# Designing a minibinder for a Clostridium DUF1659 domain-containing protein

The target is a DUF1659 domain-containing protein from Clostridium.

Target sequence: MAIDKQKTSSQLTIEVESGANEVGKTVYKKLRFSGLSADCSVDDLYELAEAIKGLLANDTKDFLLTDVFKLIKVN

Starting minibinder: SKKEKMKKAIEIFGKRIENILGNPEKAEALAAAMLKVFAGSSDDDDDDDDSDFVDSMGELMKEIEENAKN

Computed backbone of the complex, before any changes:
């Protein structure tokens, strides 16, 4: 029996500086982009994240990828 | 075709970004990257994902407009 995983969704998150909190520490907001193609590569995702970053006035921290997989039984 | 509809929506969004920022190089790079990431899907179950896409683009547009004001 072989168990595999099948990607069902992907979400790209870009952490963007969004001012400072009440004690003056930098606060980040998350821009979330859902509905990514299951076939997209991390190279393509990084290119998208960089393009979005280039449009923003504020600095970004991290680019995050969240994948959801269902477990399936194969043959 | 949902894939064709998504492709047209991305192109329209890119032109709006170009008009707002006056930076056609960045707008074209964004549109090309969006096509690679979003337009590869042909799943009809993505109708709810279209709502998430629109919400995400709305937040991005808000950030870009704040940049243009400065």
């Amino acid at each position: 029996m072989a168990i595999d995983k099948q990607k069902t969704s992907s979400q790209l998150t870009i952490e963007v500086e969004s001012g400072a909190n009440e004690v003056g520490k930098t606060v980040y907001k998350k821009l979330r982009f859902s509905g990514l193609s299951a076939d997209c590569s991390v190279d393509d995702l990084y290119e998208l994240a960089e393009a979005i970053k280039g449009l923003l006035a504020n600095d970004t921290k991290d680019f995050l990828l969240t994948d959801v997989f269902k477990l399936i039984k194969v043959n | 075709s949902k894939k064709e509809k998504m492709k047209k929506a991305i192109e329209i969004f890119g032109k709006r970004i170009e008009n707002i920022l006056g930076n056609p190089e960045k707008a074209e790079a964004l549109a090309a990257a969006m096509l690679k990431v979003f337009a590869g899907s042909s799943d009809d179950d993505d109708d709810d994902d279209d709502s998430d896409f629109v919400d995400s683009m709305g937040e991005l547009m808000k950030e870009i407009e704040e940049n243009a004001k400065n």

All structures and outcomes here come from a prediction model rather than from measurement, and real binding may differ.

## The binder's second and third helices

What does A29I/D49F do to the starting design? Predicted affinity increases. In helix 2, Ala29 has no lasting target contact, while Ile29 grazes target Ala51. In helix 3, Phe49 replaces Asp49 against target Gly35. Glycine leaves its backbone exposed, which may suit a flat ring better than a charge, though either edit could be responsible. Both carry forward in the incumbent, the best design so far.

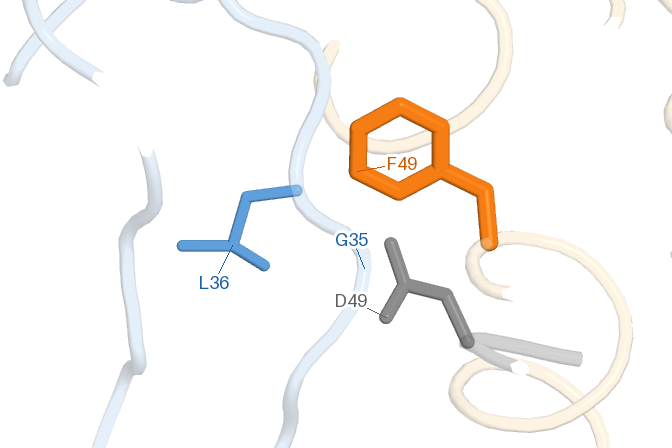
D49F beside target Gly35 and Leu36, with the old side chain gray, the new one orange and target residues blue. Throughout, dashed lines are the polar contacts of just the one model drawn; the discussion ignores those that don't recur across predictions.

How does K36Q/S56T compare? Computed binding goes down sharply, and the model cannot place the binder reliably. In the incumbent, Lys36 lies against target Asp44 and forms a salt bridge with Glu47, while Ser56 touches target Phe33 and hydrogen-bonds to the Ser34 backbone. Glutamine gives up the charge pairing and threonine's branch might crowd the backbone, but their effects cannot be separated.

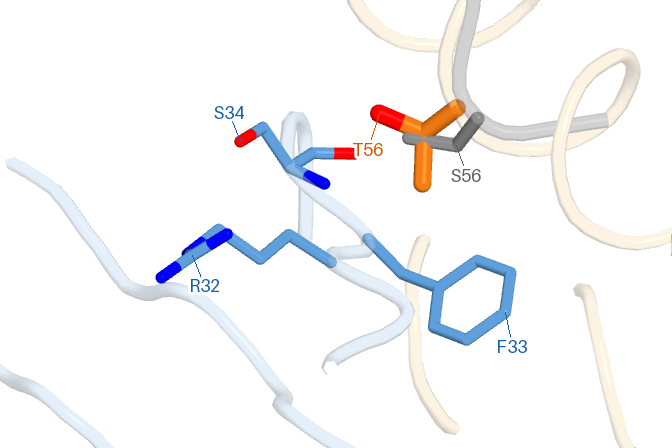
S56T near target Arg32, Phe33 and Ser34, with the variant laid onto the earlier design's pose.

What about L60D/E63Q, both in helix 3? The pair is predicted to diminish binding. Leu60 rests on target Phe33 and Ile52, whereas Asp60 keeps only Phe33. Gln63 trades glutamate's salt bridge to target Lys29, and its contacts with Leu31 and Leu56, for the Arg32 backbone and Phe33. The binder shifts, plausibly because a carboxylate is costly to bury among hydrophobic side chains.

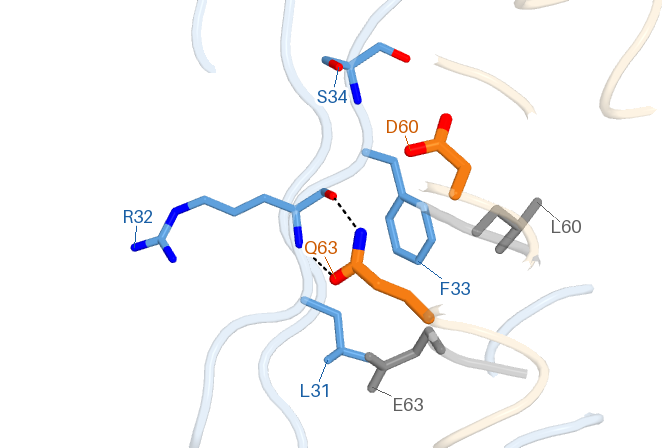
L60D/E63Q near target Leu31, Arg32, Phe33 and Ser34, with the old binder laid onto the new pose.

## Binder Lys26 and the target's helix

What happens with K26L/E63Q? Predicted affinity decreases. Lys26, in helix 2, lies along target Leu55 and hydrogen-bonds to the Gly54 backbone at the end of a target helix. Leu26 holds neither contact. Gln63 still touches target Leu56 but loses Leu31 and the Lys29 salt bridge. Either lost polar interaction could account for the drop.

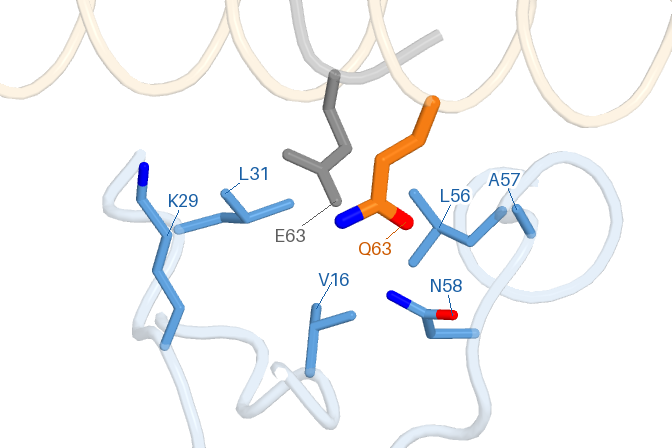
E63Q with target Val16, Lys29, Leu31, Leu56, Ala57 and Asn58.

And K26E/A33N? Computed binding goes down. Glu26 stays on target Leu55 but cannot donate a hydrogen bond to Gly54, and a helix's C-terminal end generally prefers positive charge. Asn33 contacts target Glu47 and Leu48 just as Ala33 does, so it brings a polar group near leucine without finding a new partner.

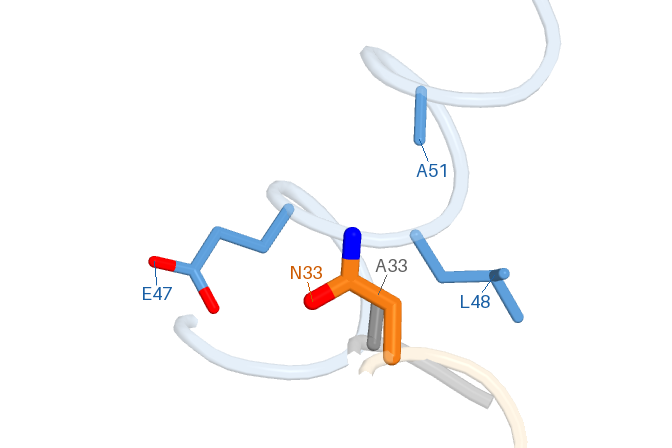
A33N facing target Glu47, Leu48 and Ala51.

How do the rings of K26F/F38H fare? They are predicted to diminish binding. Phe26 also keeps target Leu55 and loses the Gly54 hydrogen bond. At the far end of helix 2, Phe38 nestles against target Gly35, Leu36 and Leu48, whereas His38 only skims Gly35 and Ser37. The smaller, more polar ring probably fills this site less well.

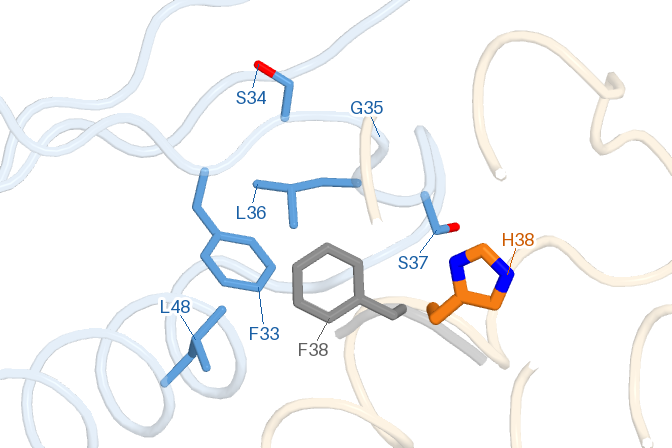
F38H beside the target stretch from Phe33 to Ser37, and Leu48.

## Around target Leu55 and the loop that follows

What does N67F do near the end of helix 3? Predicted affinity decreases. Asn67 touches target Ala57, and Phe67 spreads across Leu56, Ala57 and Asn58, while binder Phe38 slips off target Leu48. The broader local contact does not pay, perhaps because this edge of the interface suits a small polar residue.

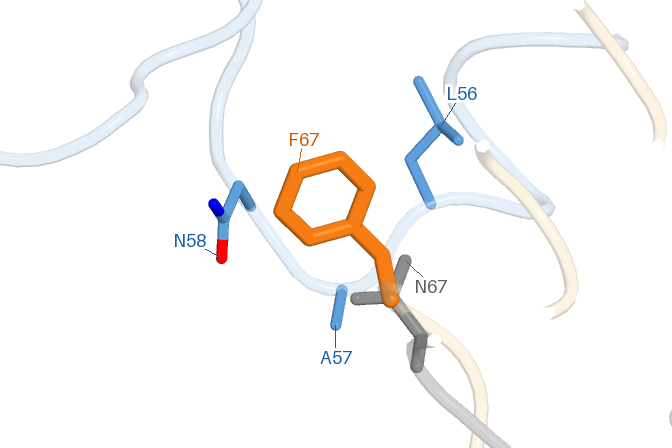
N67F against target Leu56, Ala57 and Asn58.

What comes of I64Y/E66R? Computed binding goes down steeply, with no trustworthy arrangement of the complex. In the incumbent, Ile64 sits on target Leu55 and Glu66 just reaches target Lys29. Tyrosine may be too bulky, and arginine would put like charges near each other, though neither explanation is tested alone.

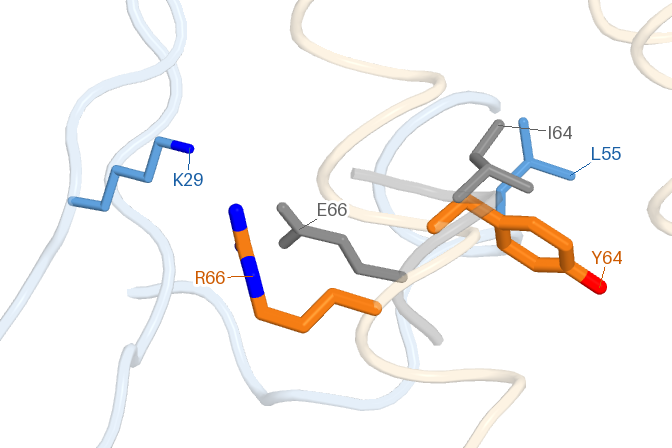
I64Y/E66R with target Lys29 and Leu55.

How about I17M/I29V? This combination is predicted to diminish binding. Ile17 reaches from helix 1 to target Leu55, which the flexible Met17 only brushes. Val29 is shorter than isoleucine and loses the faint contact with target Ala51. Looser hydrophobic packing at either site is a reasonable explanation.

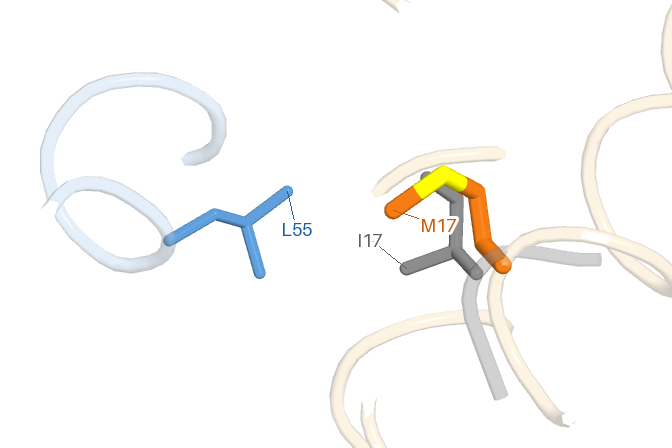
I17M next to target Leu55.

Where does N67M leave the design? Predicted affinity decreases. Like phenylalanine, methionine extends the contact from target Ala57 to Leu56 and Asn58. Since a rigid and a flexible hydrophobe both trail asparagine, the amide or its small size probably matters here.

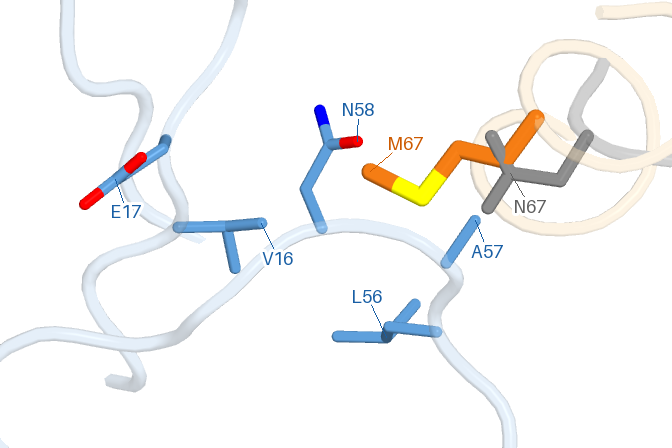
N67M with target Val16, Glu17, Leu56, Ala57 and Asn58.

## The target's Gly35 loop and neighbouring helix

What does the hydroxyl of F38Y change? Computed binding stays about level, and the incumbent keeps Phe38. Tyr38 retains target Gly35 and Leu36 but lets go of Leu48. This suggests that covering the loop with a six-membered ring matters more than reaching Leu48.

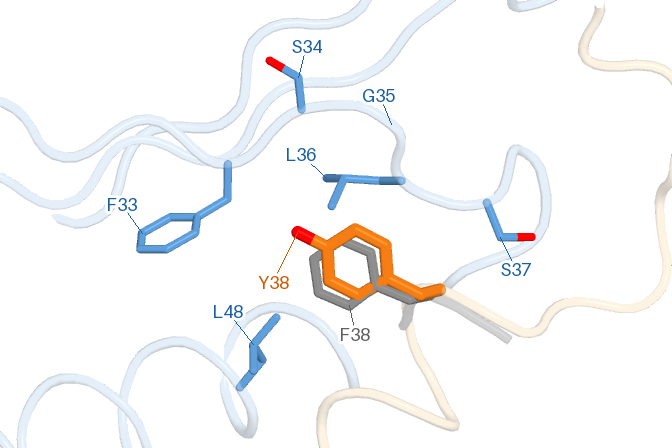
F38Y beside the target stretch from Phe33 to Ser37, and Leu48.

What follows from S56P/E59R? Predicted affinity decreases. Pro56 touches target Gly35, giving up serine's contact with Phe33 and its hydrogen bond to the Ser34 backbone. Arg59 loses glutamate's light touch on target Leu31. Proline tends to distort helices, which may explain why the binder shifts and Lys26 loses its bond to target Gly54.

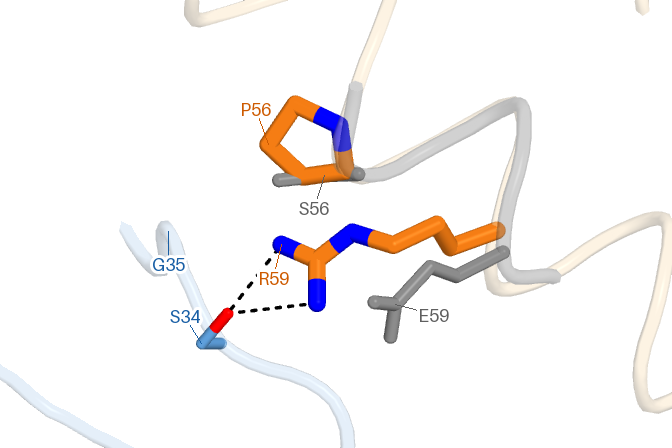
S56P/E59R near target Ser34 and Gly35, with the old binder laid onto the new pose.

How does K26T/L30M play out in helix 2? It is predicted to diminish binding greatly. Leu30 contacts target Leu55, and Met30 adds Leu48, Ala51 and Ile52. Thr26 stays on Leu55 but forfeits the Gly54 hydrogen bond. Every Lys26 replacement loses that bond, although always alongside another edit, and the contacts do not explain why this drop is so large.

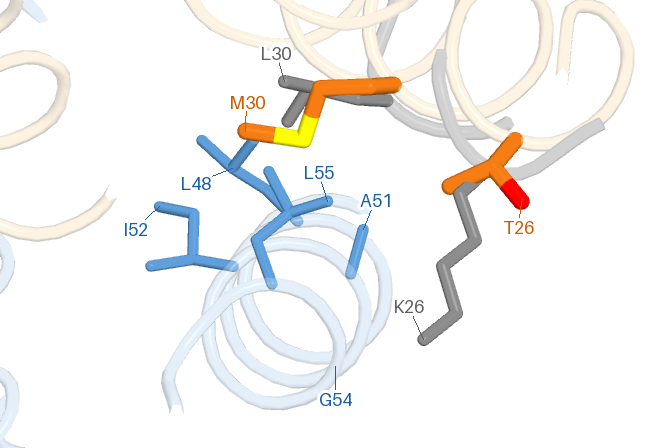
K26T/L30M with target Leu48, Ala51, Ile52, Gly54 and Leu55.

And A33Y/F38I? Computed binding goes down a long way, and the binder's position becomes uncertain. Ala33 sits close against target Glu47 and Leu48, probably leaving little room for tyrosine. Isoleucine also removes the ring that covers target Gly35 and Leu36, so both edits are suspects.

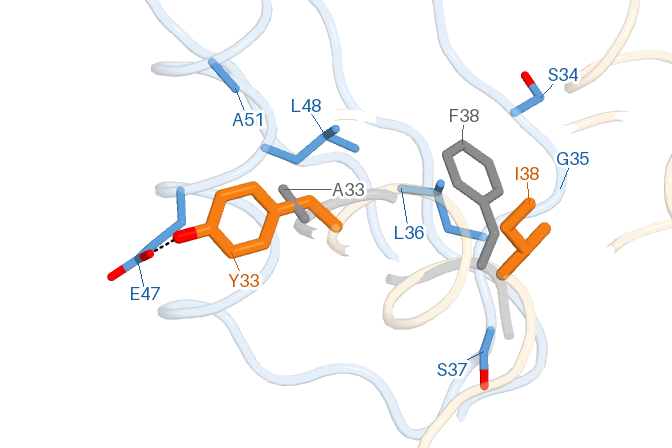
A33Y/F38I with target Ser34 to Ser37, Glu47, Leu48 and Ala51.

## Target Ser34 and Leu55

What does D52A/S56D do in helix 3? The pair is predicted to boost binding, and joins the incumbent. Asp52 lies against target Ser34, which Ala52 hardly reaches. Asp56 preserves serine's contact with target Phe33 and its bond to the Ser34 backbone, and adds a hydrogen bond to the Ser34 side chain. Moving the carboxylate one helical turn may place it better, though neither edit is tested alone.

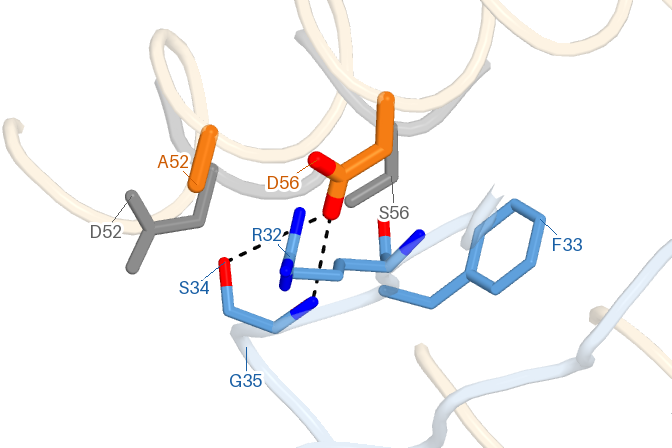
D52A/S56D beside target Arg32, Phe33, Ser34 and Gly35.

What is the effect of I17V? Predicted affinity increases, and the edit is kept. Val17 rests on target Leu55 just as Ile17 does, so the contacts offer no explanation. Unlike methionine, valine keeps isoleucine's branching, and its smaller size may let the helices settle more comfortably.

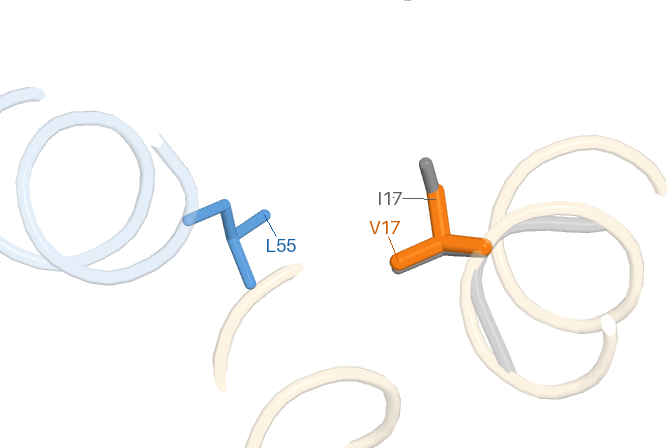
I17V next to target Leu55.

## The interface as a whole

The best design carries I17V/A29I/D49F/D52A/S56D. Its predicted affinity is far above the starting design's, and its interface is modelled with confidence.

Final sequence: SKKEKMKKAIEIFGKRVENILGNPEKAEILAAAMLKVFAGSSDDDDDDFDSAFVDDMGELMKEIEENAKN

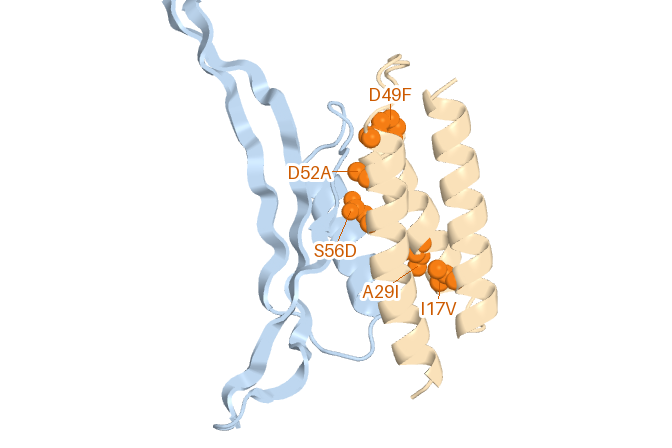
The final complex, with the target pale blue, the binder pale orange and side chains that differ from the start as orange spheres.

The predictions favor hydrophobic cover for two areas of the target. Leu55 is surrounded by the binder's Val17, Leu21, Leu30 and Ile64. Target Phe33, Leu36, Leu48 and Ile52 are covered by the binder's Val37, Phe38, Met57 and Leu60. Position 17 does best with valine, 33 appears to need a small side chain, and 38 accepts phenylalanine or tyrosine. Ile29 and Phe49 are favored as a pair.

Around these areas, the predictions favor specific polar partners: binder Lys26 for the target's Gly54 backbone, Lys36 for Glu47, Glu63 for Lys29, and Asn67 for the Leu55 backbone. Binder Asp56, accompanied by Ala52, bonds to target Ser34, although only its bond to the backbone remains in the final model. Binder Val37 and Ser41 add hydrogen bonds to target Ser37 and Asp39.

The clearest thing to avoid is a large hydrophobe at binder position 67. Paired edits also argue, less directly, against removing those charged partners, placing a charge at 60, proline at 56, or tyrosine at 33 or 64. In these models, touching more of the target does not by itself make a better design.